The nanobody covered a surface of PTS glucose/sucrose transporter subunit IIB, from Lactobacillus, where a helix ran through a proline-containing loop into a strand. Several glutamates lay along this stretch, with further loops nearby.

Target sequence: MNSNYQEVAKKILVAVGGAENIDEVFNCIARLRFYLKDSNKINYQELELIPEVSESKFEDGQLQILLGQDVEKYYQVLINLMKQTDANRGVKKMSKADEKKKTS

Starting nanobody: QVQLQESGGGSVQAGGSLTLSCAASGYIESIEKLGWFRQAPGKENEGVAAIRVSTGRTTYADSVKGRFTISRDNAKDTVYLRMNSLKPEDTAIYYCASWYRSPSGLTLEKYWGQGTQVTVSS

Folding the sequences together gives this model.
Amino acid sequence: MNSNYQEVAKKILVAVGGAENIDEVFNCIARLRFYLKDSNKINYQELELIPEVSESKFEDGQLQILLGQDVEKYYQVLINLMKQTDANRGVKKMSKADEKKKTS
Amino acid sequence: QVQLQESGGGSVQAGGSLTLSCAASGYIESIEKLGWFRQAPGKENEGVAAIRVSTGRTTYADSVKGRFTISRDNAKDTVYLRMNSLKPEDTAIYYCASWYRSPSGLTLEKYWGQGTQVTVSS
Repeated sequence: MNSNYQEVAKKILVAVGGAENIDEVFNCIARLRFYLKDSNKINYQELELIPEVSESKFEDGQLQILLGQDVEKYYQVLINLMKQTDANRGVKKMSKADEKKKTS
Repeated sequence: QVQLQESGGGSVQAGGSLTLSCAASGYIESIEKLGWFRQAPGKENEGVAAIRVSTGRTTYADSVKGRFTISRDNAKDTVYLRMNSLKPEDTAIYYCASWYRSPSGLTLEKYWGQGTQVTVSS
């Protein structure tokens, strides 16, 4: 169970250009939502071929990945993977999202 | 109730060809996506090809691009995978999958076939 979520989250992380390419990520209802530094790094082919990724689309500067009712589990695993990358490089990325408190 | 049935698997020599088919039966309205996935022994499940029903758009893994072709029969909701120039590394169990929009509209429901074996010998 945990390894499956980890494997999917790793594939998503690679497909969006790695932890270094993520400015913000959060989950809303059934979707992961990404603001990325360079949207040209998005590998839409890889996203389409992940069976747990039902849809992906880029709208209004945001990449949206539809994962369904388990989205929060994917989010937590993804955040943990990003923390491991940040710890190895000494960079904190997730604290920016917590400070901005945007409702939209 | 939706059922998916794969067929067309078997053994073939390297360089050979096979065509897999996947027929949906039961309730088949509202299919939005069909795809082929594979799992070789000791490896993770890998996406091979997918087709979006409304647009006909196809997507292929880099490892099969140029060799495999996904297509579907609009009237029957049957999807095919034509596999040419087969290599030993294509040996795997191949699974068909379909996605249907949930009644709430918020998610897609995914259904899997039982799988069909493809074995490519040198």

All structures and outcomes described here were predicted from a structural model and remain unverified by experiment. Residues are numbered sequentially along each chain, without an antibody numbering scheme, and every substitution was made in the nanobody.

## Round 1: Ala50 and Leu106

Ala50 to Val in CDR2 was combined with Leu106 to Glu in CDR3. The alanine had grazed the target's Glu48 and Leu49, and the leucine its Leu66. The variant was expected to be a stronger binder and became the current lead. Val50 packed against Glu48 in the target's helix, while Glu106 found no stable partner and the nanobody's Lys33 stopped packing there. Valine may have filled a small gap, although neither substitution was tested alone.

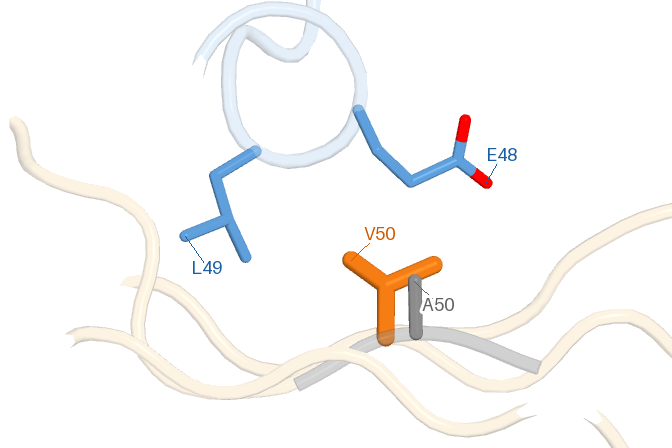
Ala50 to Val beside the target's Glu48 and Leu49, with the old side chain gray, the new one orange and target residues blue. Throughout, dashed lines are the polar contacts of just the one model drawn; the text goes by what most predictions agree on, which may be fewer bonds.

## Round 2: Glu106 and Leu108

Two CDR3 positions changed, Glu106 to Tyr and Leu108 to Arg. Only the leucine had held a steady contact, against the target's Ser54. A much weaker binder was expected. Arg108 still packed on Ser54 and Tyr106 found no lasting partner, but the nanobody's Arg101 lost its salt bridge to the target's Glu55. A second arginine may have disturbed the loop.

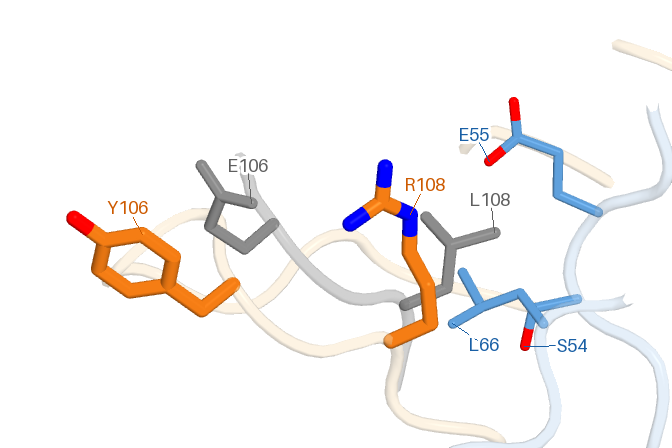
Leu108 to Arg and Glu106 to Tyr, with the target's Ser54, Glu55 and Leu66.

## Round 3: Lys33 and Leu108

Lys33 to Val in CDR1 came with Leu108 to Tyr. The lysine had formed a salt bridge with the target's Glu48, and the leucine had rested on its Ser54. This pair was expected to make a far weaker binder. The nanobody shifted, both new residues packed on Glu48, and Tyr108 hydrogen-bonded to it and to the backbone of the target's Ser56. These contacts apparently failed to compensate for the lost charge or the displacement.

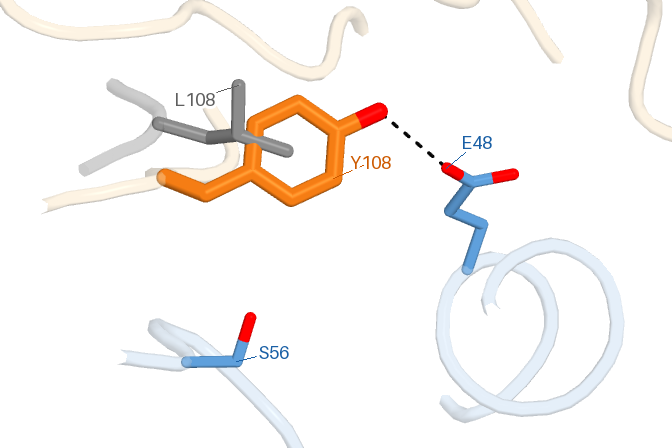
Leu108 to Tyr near the target's Glu48 and Ser56, with the old binder laid onto the new pose.

## Round 4: Trp99

Trp99 to Leu replaced a CDR3 ring that packed on the target's Ser54. The result was expected to be a stronger binder and became the current lead. Leucine kept that contact as the nanobody moved. Its Glu32 now packed on and hydrogen-bonded to Ser54, and its Lys33 reached the backbone of the target's Ile50. The smaller side chain probably allowed a better fit, despite the loss of salt bridges to the target's Glu48 and Glu55 and a hydrogen bond to its Pro51.

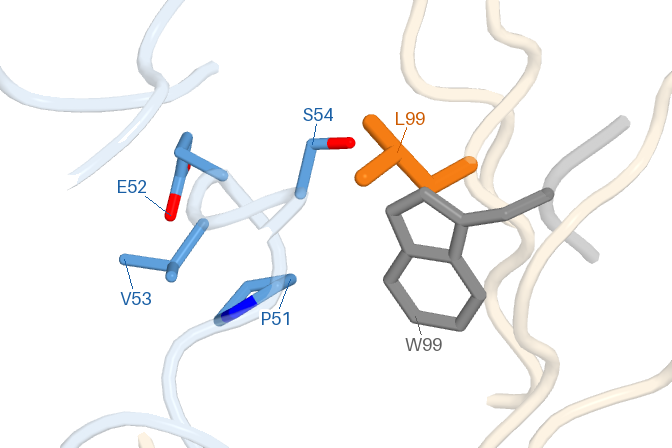
Trp99 to Leu beside the target's Pro51, Glu52, Val53 and Ser54.

## Round 5: Glu32

Glu32 to Ser shortened the CDR1 residue that packed on and hydrogen-bonded to the target's Ser54. The variant was expected to be a weaker binder than the current lead. Serine only brushed Ser54, suggesting that it lacked the reach to use its hydroxyl.

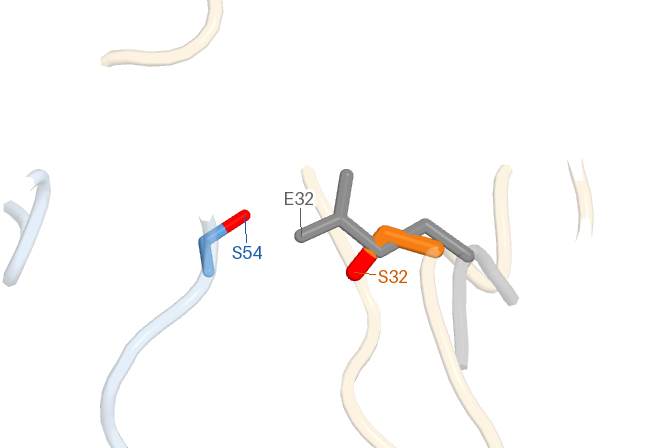
Glu32 to Ser beside the target's Ser54.

## Round 6: Arg52 and Gly105

Arg52 to Gln in CDR2 accompanied Gly105 to Leu in CDR3. The arginine had made a salt bridge to the target's Glu48 and a hydrogen bond to its Ser54 backbone, while the glycine had skimmed its Leu66. The expectation was a much weaker binder. Gln52 hydrogen-bonded only to Glu48, and Leu105 made no steady contact. The nanobody's Arg57 took over the salt bridge, but probably could not replace a residue that linked helix and strand. Losing a flexible glycine may also have mattered.

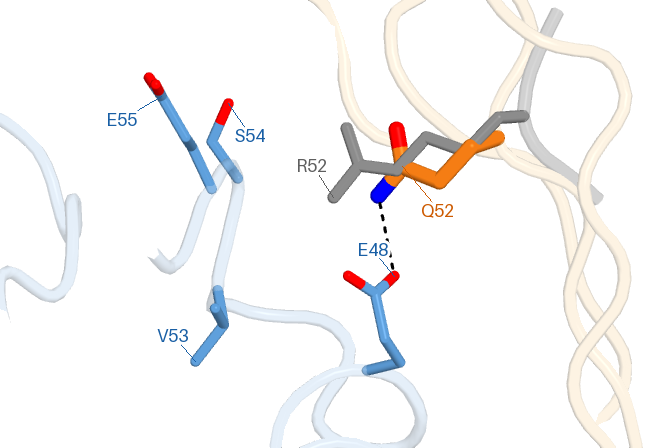
Arg52 to Gln with the target's Glu48, Val53, Ser54 and Glu55.

## Round 7: Arg52

Arg52 to Tyr changed the same link between the target's Glu48 and Ser54, this time alone. It too was expected to be a far weaker binder. Tyrosine merely packed on Glu48, the pose shifted, and the nanobody's Glu32 lost hold of Ser54. Arg57 again supplied a salt bridge, so arginine's value at position 52 probably lay in its placement and reach as well as its charge.

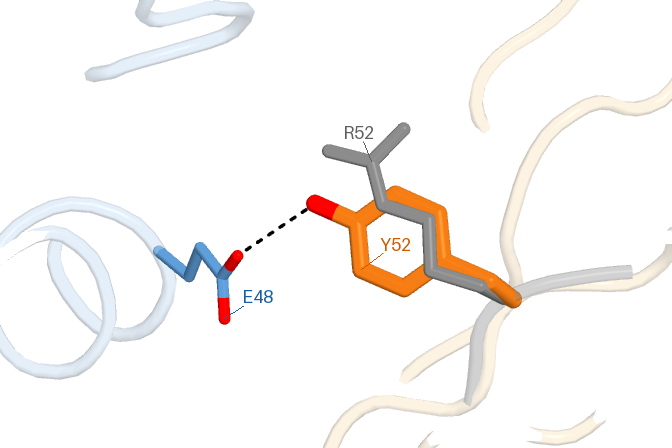
Arg52 to Tyr beside the target's Glu48, with the old binder laid onto the new pose.

## Round 8: Leu99

Leu99 to Phe altered the side chain resting on the target's Ser54. A weaker binder was expected. Phenylalanine packed on the target's Pro51 instead, and the nanobody shifted. Its Lys33 regained the Glu48 salt bridge, but the Glu32 and Lys33 contacts won in round 4 disappeared. Like tryptophan, this ring seemed too bulky for the preferred pose.

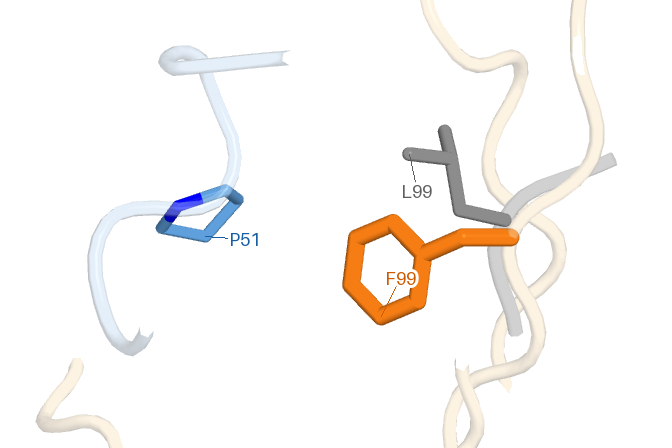
Leu99 to Phe beside the target's Pro51, with the old binder laid onto the new pose.

## Round 9: Leu108 and Lys110

Leu108 to Thr was paired with Lys110 to Asn in CDR3. In the current lead, the leucine packed on the target's Ser54, Leu67 and Gly68 and made a backbone hydrogen bond to its Gln69, while the lysine lay against its Glu52. The variant was expected to be a stronger binder and took over as the current lead.

Thr108 kept the Gly68 and Gln69 contacts and added a hydrogen bond to the Leu67 backbone. Asn110 packed on the target's Pro51 and Glu52 and hydrogen-bonded to the Pro51 backbone, and the nanobody's Arg101 recovered its salt bridge. Short polar side chains likely suited the exposed backbone of these loops, though their separate contributions were unresolved.

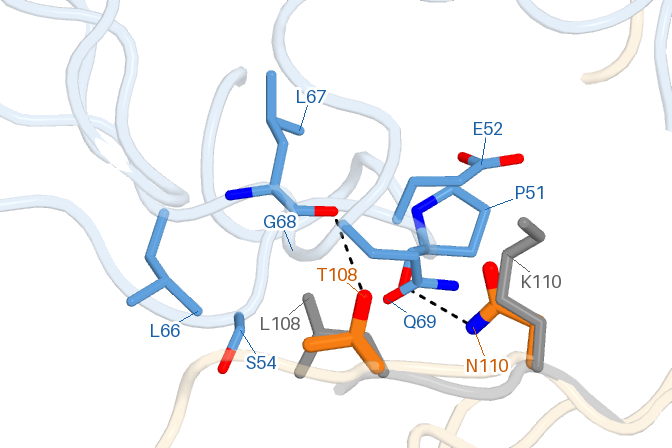
Leu108 to Thr and Lys110 to Asn, with the target's Pro51, Glu52, Ser54 and Leu66 through Gln69.

## Round 10: Thr107

Thr107 to Ile changed a CDR3 residue in glancing contact with the target's Gln69. It was expected to be a comparable binder, and the current lead stayed. Isoleucine was equally distant, so its extra hydrophobic surface probably had little to bury against.

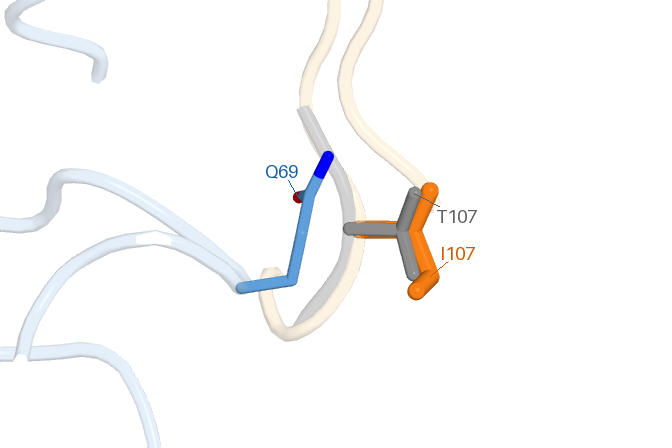
Thr107 to Ile near the target's Gln69.

## Round 11: Arg101 and Thr107

Arg101 to Thr was tried together with Thr107 to Ile. The CDR3 arginine had formed a salt bridge with the target's Glu55 and packed on its Leu66, but also sat near its positively charged Arg31. Thr107 had grazed the target's Gln69. Predicted binding was about unchanged, and the pair was not kept. Thr101 packed on and hydrogen-bonded to the target's Ser54, while Ile107 remained peripheral. Relief from repulsion may have offset the lost salt bridge.

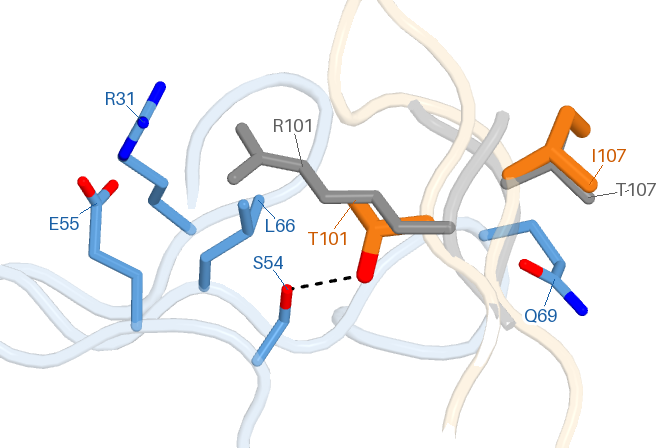
Arg101 to Thr and Thr107 to Ile, with the target's Arg31, Ser54, Glu55, Leu66 and Gln69.

## Round 12: Arg101

Arg101 to Thr alone removed the arginine from beside the target's Arg31, Glu55 and Leu66. Again a binder of similar strength was expected, leaving the current lead in place. As in round 11, Thr101 gained a hydrogen bond to the target's Ser54 while the nanobody's Glu32 lost one. The exchange appeared to be roughly even, with or without Ile107.

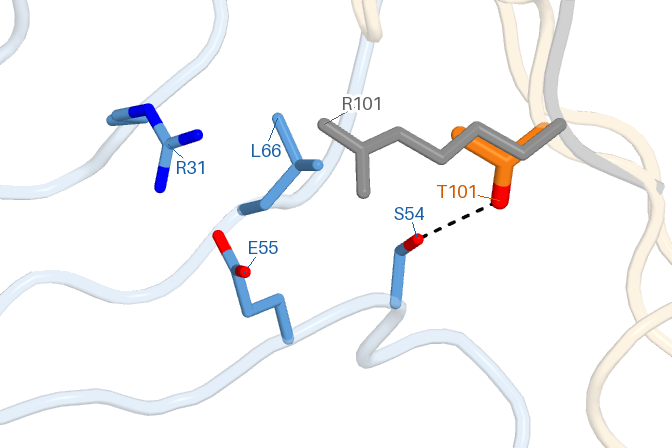
Arg101 to Thr with the target's Arg31, Ser54, Glu55 and Leu66.

## Round 13: Leu99 and Thr108

Leu99 to Gly came with Thr108 to Val. The leucine had packed on the target's Ser54, and the threonine had engaged its loop from Leu67 to Gln69. The pair was expected to give a weaker binder. Gly99 made no steady contact. Val108 packed well and kept the backbone bond to Gln69, but had no hydroxyl to offer Leu67. Either loss could explain the decline.

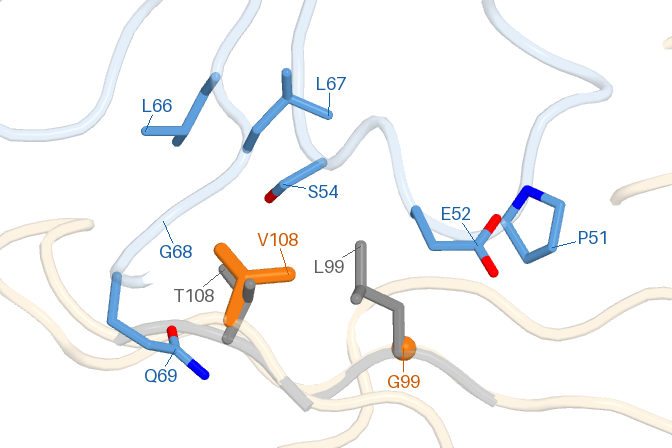
Thr108 to Val and Leu99 to Gly, with the target's Pro51, Glu52, Ser54 and Leu66 through Gln69.

## Round 14: Thr59 and Asn110

Thr59 to Val in CDR2 was combined with Asn110 to Asp. The threonine had packed on the target's Gln45, Glu48 and Leu49, and the asparagine had held its Pro51 and Glu52. A far weaker binder was expected. Val59 preserved the packing, whereas Asp110 lost the hydrogen bond to Pro51 and placed a negative charge near Glu52. Aspartate, which cannot donate that bond, was the likelier cause.

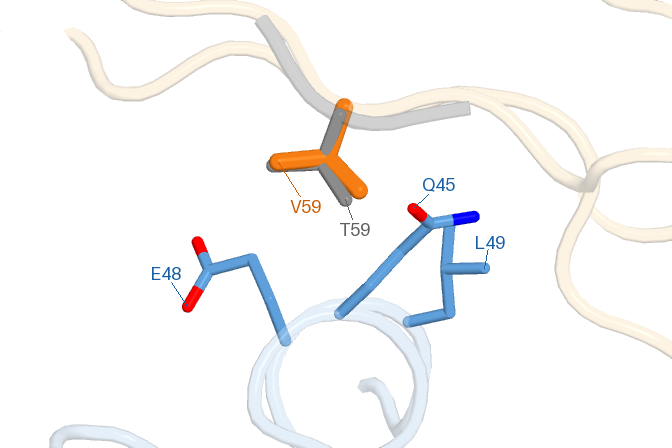
Thr59 to Val against the target's Gln45, Glu48 and Leu49.

## Round 15: Thr108 and Asn110

Thr108 to Val and Asn110 to Phe replaced the side chains that hydrogen-bonded to the target's backbone at Leu67 and Pro51, respectively. This variant was expected to be a weaker binder. Val108 packed as in round 13, and both Phe110 and the nanobody's Leu99 lay against the target's Glu52. Nonpolar contact apparently did not make up for the missing hydrogen bonds.

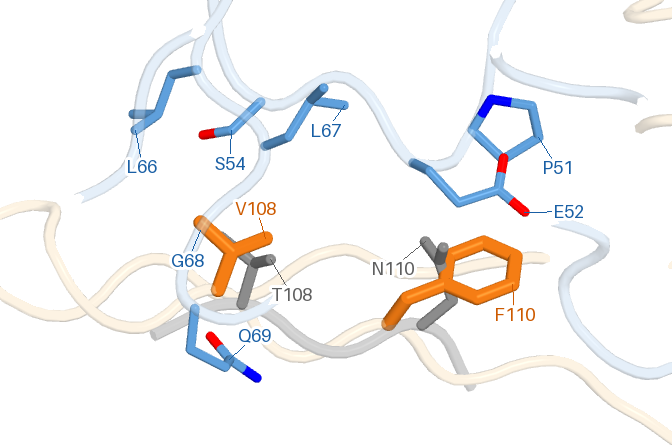
Thr108 to Val and Asn110 to Phe, with the target's Pro51, Glu52, Ser54 and Leu66 through Gln69.

## Round 16: Val50

Val50 to Leu lengthened a side chain that by now packed on both Glu48 and Leu49 of the target. The result was expected to be a much weaker binder. Leucine kept only the Leu49 contact. It may have fitted poorly against the helix, but the contacts alone did not explain so large an effect.

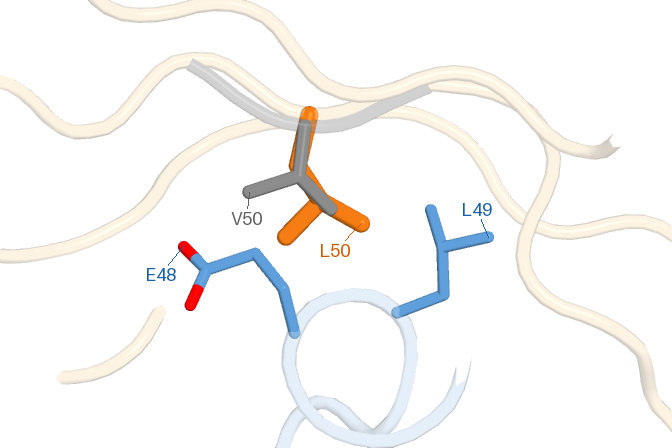
Val50 to Leu against the target's Glu48 and Leu49.

## Round 17: Glu109 and Asn110

Glu109 to Tyr in CDR3 accompanied Asn110 to Asp. The glutamate had no steady partner, while the asparagine engaged the target's Pro51 and Glu52. The expected outcome was a far weaker binder. Tyr109 stayed unengaged, and Asp110 again traded its contacts for a like charge near Glu52. A second large drop with a different companion substitution strengthened the case against aspartate.

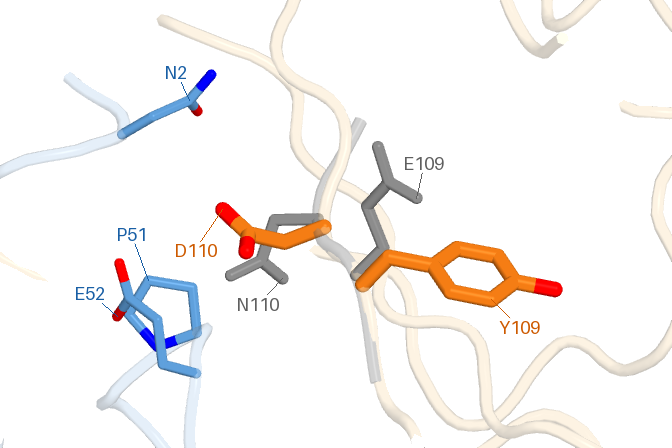
Asn110 to Asp and Glu109 to Tyr, with the target's Asn2, Pro51 and Glu52.

## Round 18: Arg101 and Thr108

Arg101 to Val was paired with Thr108 to Ser. The arginine had contacted the target's Glu55 and Leu66 near its Arg31, and the threonine its loop from Leu67 to Gln69. The variant was expected to be a weaker binder. Ser108 kept both hydrogen bonds but lost the packing on Gly68. Val101 only brushed the target's Ser54 and, unlike threonine, could not replace the hydrogen bond that the nanobody's Glu32 lost there. Either change may have contributed.

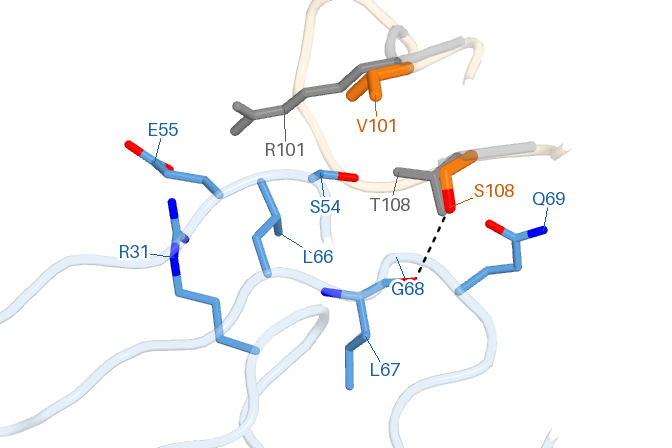
Thr108 to Ser and Arg101 to Val, with the target's Arg31, Ser54, Glu55 and Leu66 through Gln69.

## What the target asked of a binder

The best design was the lead from round 9, carrying Ala50 to Val, Trp99 to Leu, Leu106 to Glu, Leu108 to Thr and Lys110 to Asn. It was expected to be a much stronger binder than the starting nanobody, and its interface was modelled with confidence.

Final nanobody: QVQLQESGGGSVQAGGSLTLSCAASGYIESIEKLGWFRQAPGKENEGVAVIRVSTGRTTYADSVKGRFTISRDNAKDTVYLRMNSLKPEDTAIYYCASLYRSPSGETTENYWGQGTQVTVSS

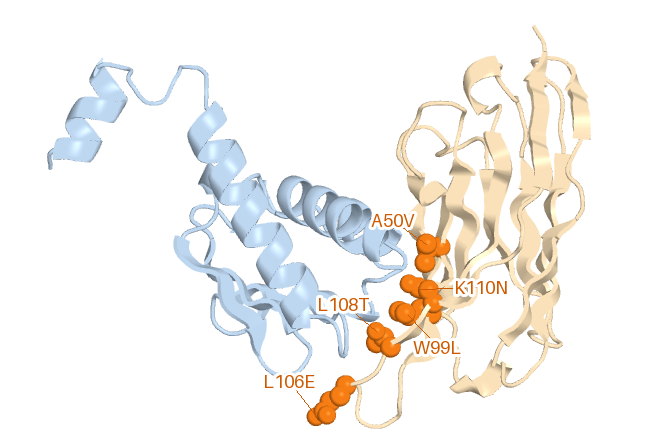
The final complex, with the target pale blue, the binder pale orange and side chains that differ from the start as orange spheres.

At the target's helix and adjoining strand, the predictions favored a compact valine at nanobody position 50 and an arginine at 52, spanning the target's Glu48 and Ser54. That serine was also well served by the nanobody's long, polar Glu32 and medium-sized, aliphatic Leu99. The nanobody's Lys33 hydrogen-bonded to the target's backbone, and its framework residues Phe37 and Trp112, never varied, packed on the target's Pro51.

At the target's loops, the predictions favored small, neutral hydrogen-bond donors: threonine at nanobody position 108 for the target's Leu67 and Gly68, and asparagine at 110 for its Pro51. Position 101 accepted arginine or threonine, and 107 threonine or isoleucine. They argued against leucine at 50, losing the arginine at 52, aromatic rings at 99, bulky or purely nonpolar side chains at 108, and a negative charge at 110 beside the target's Glu52.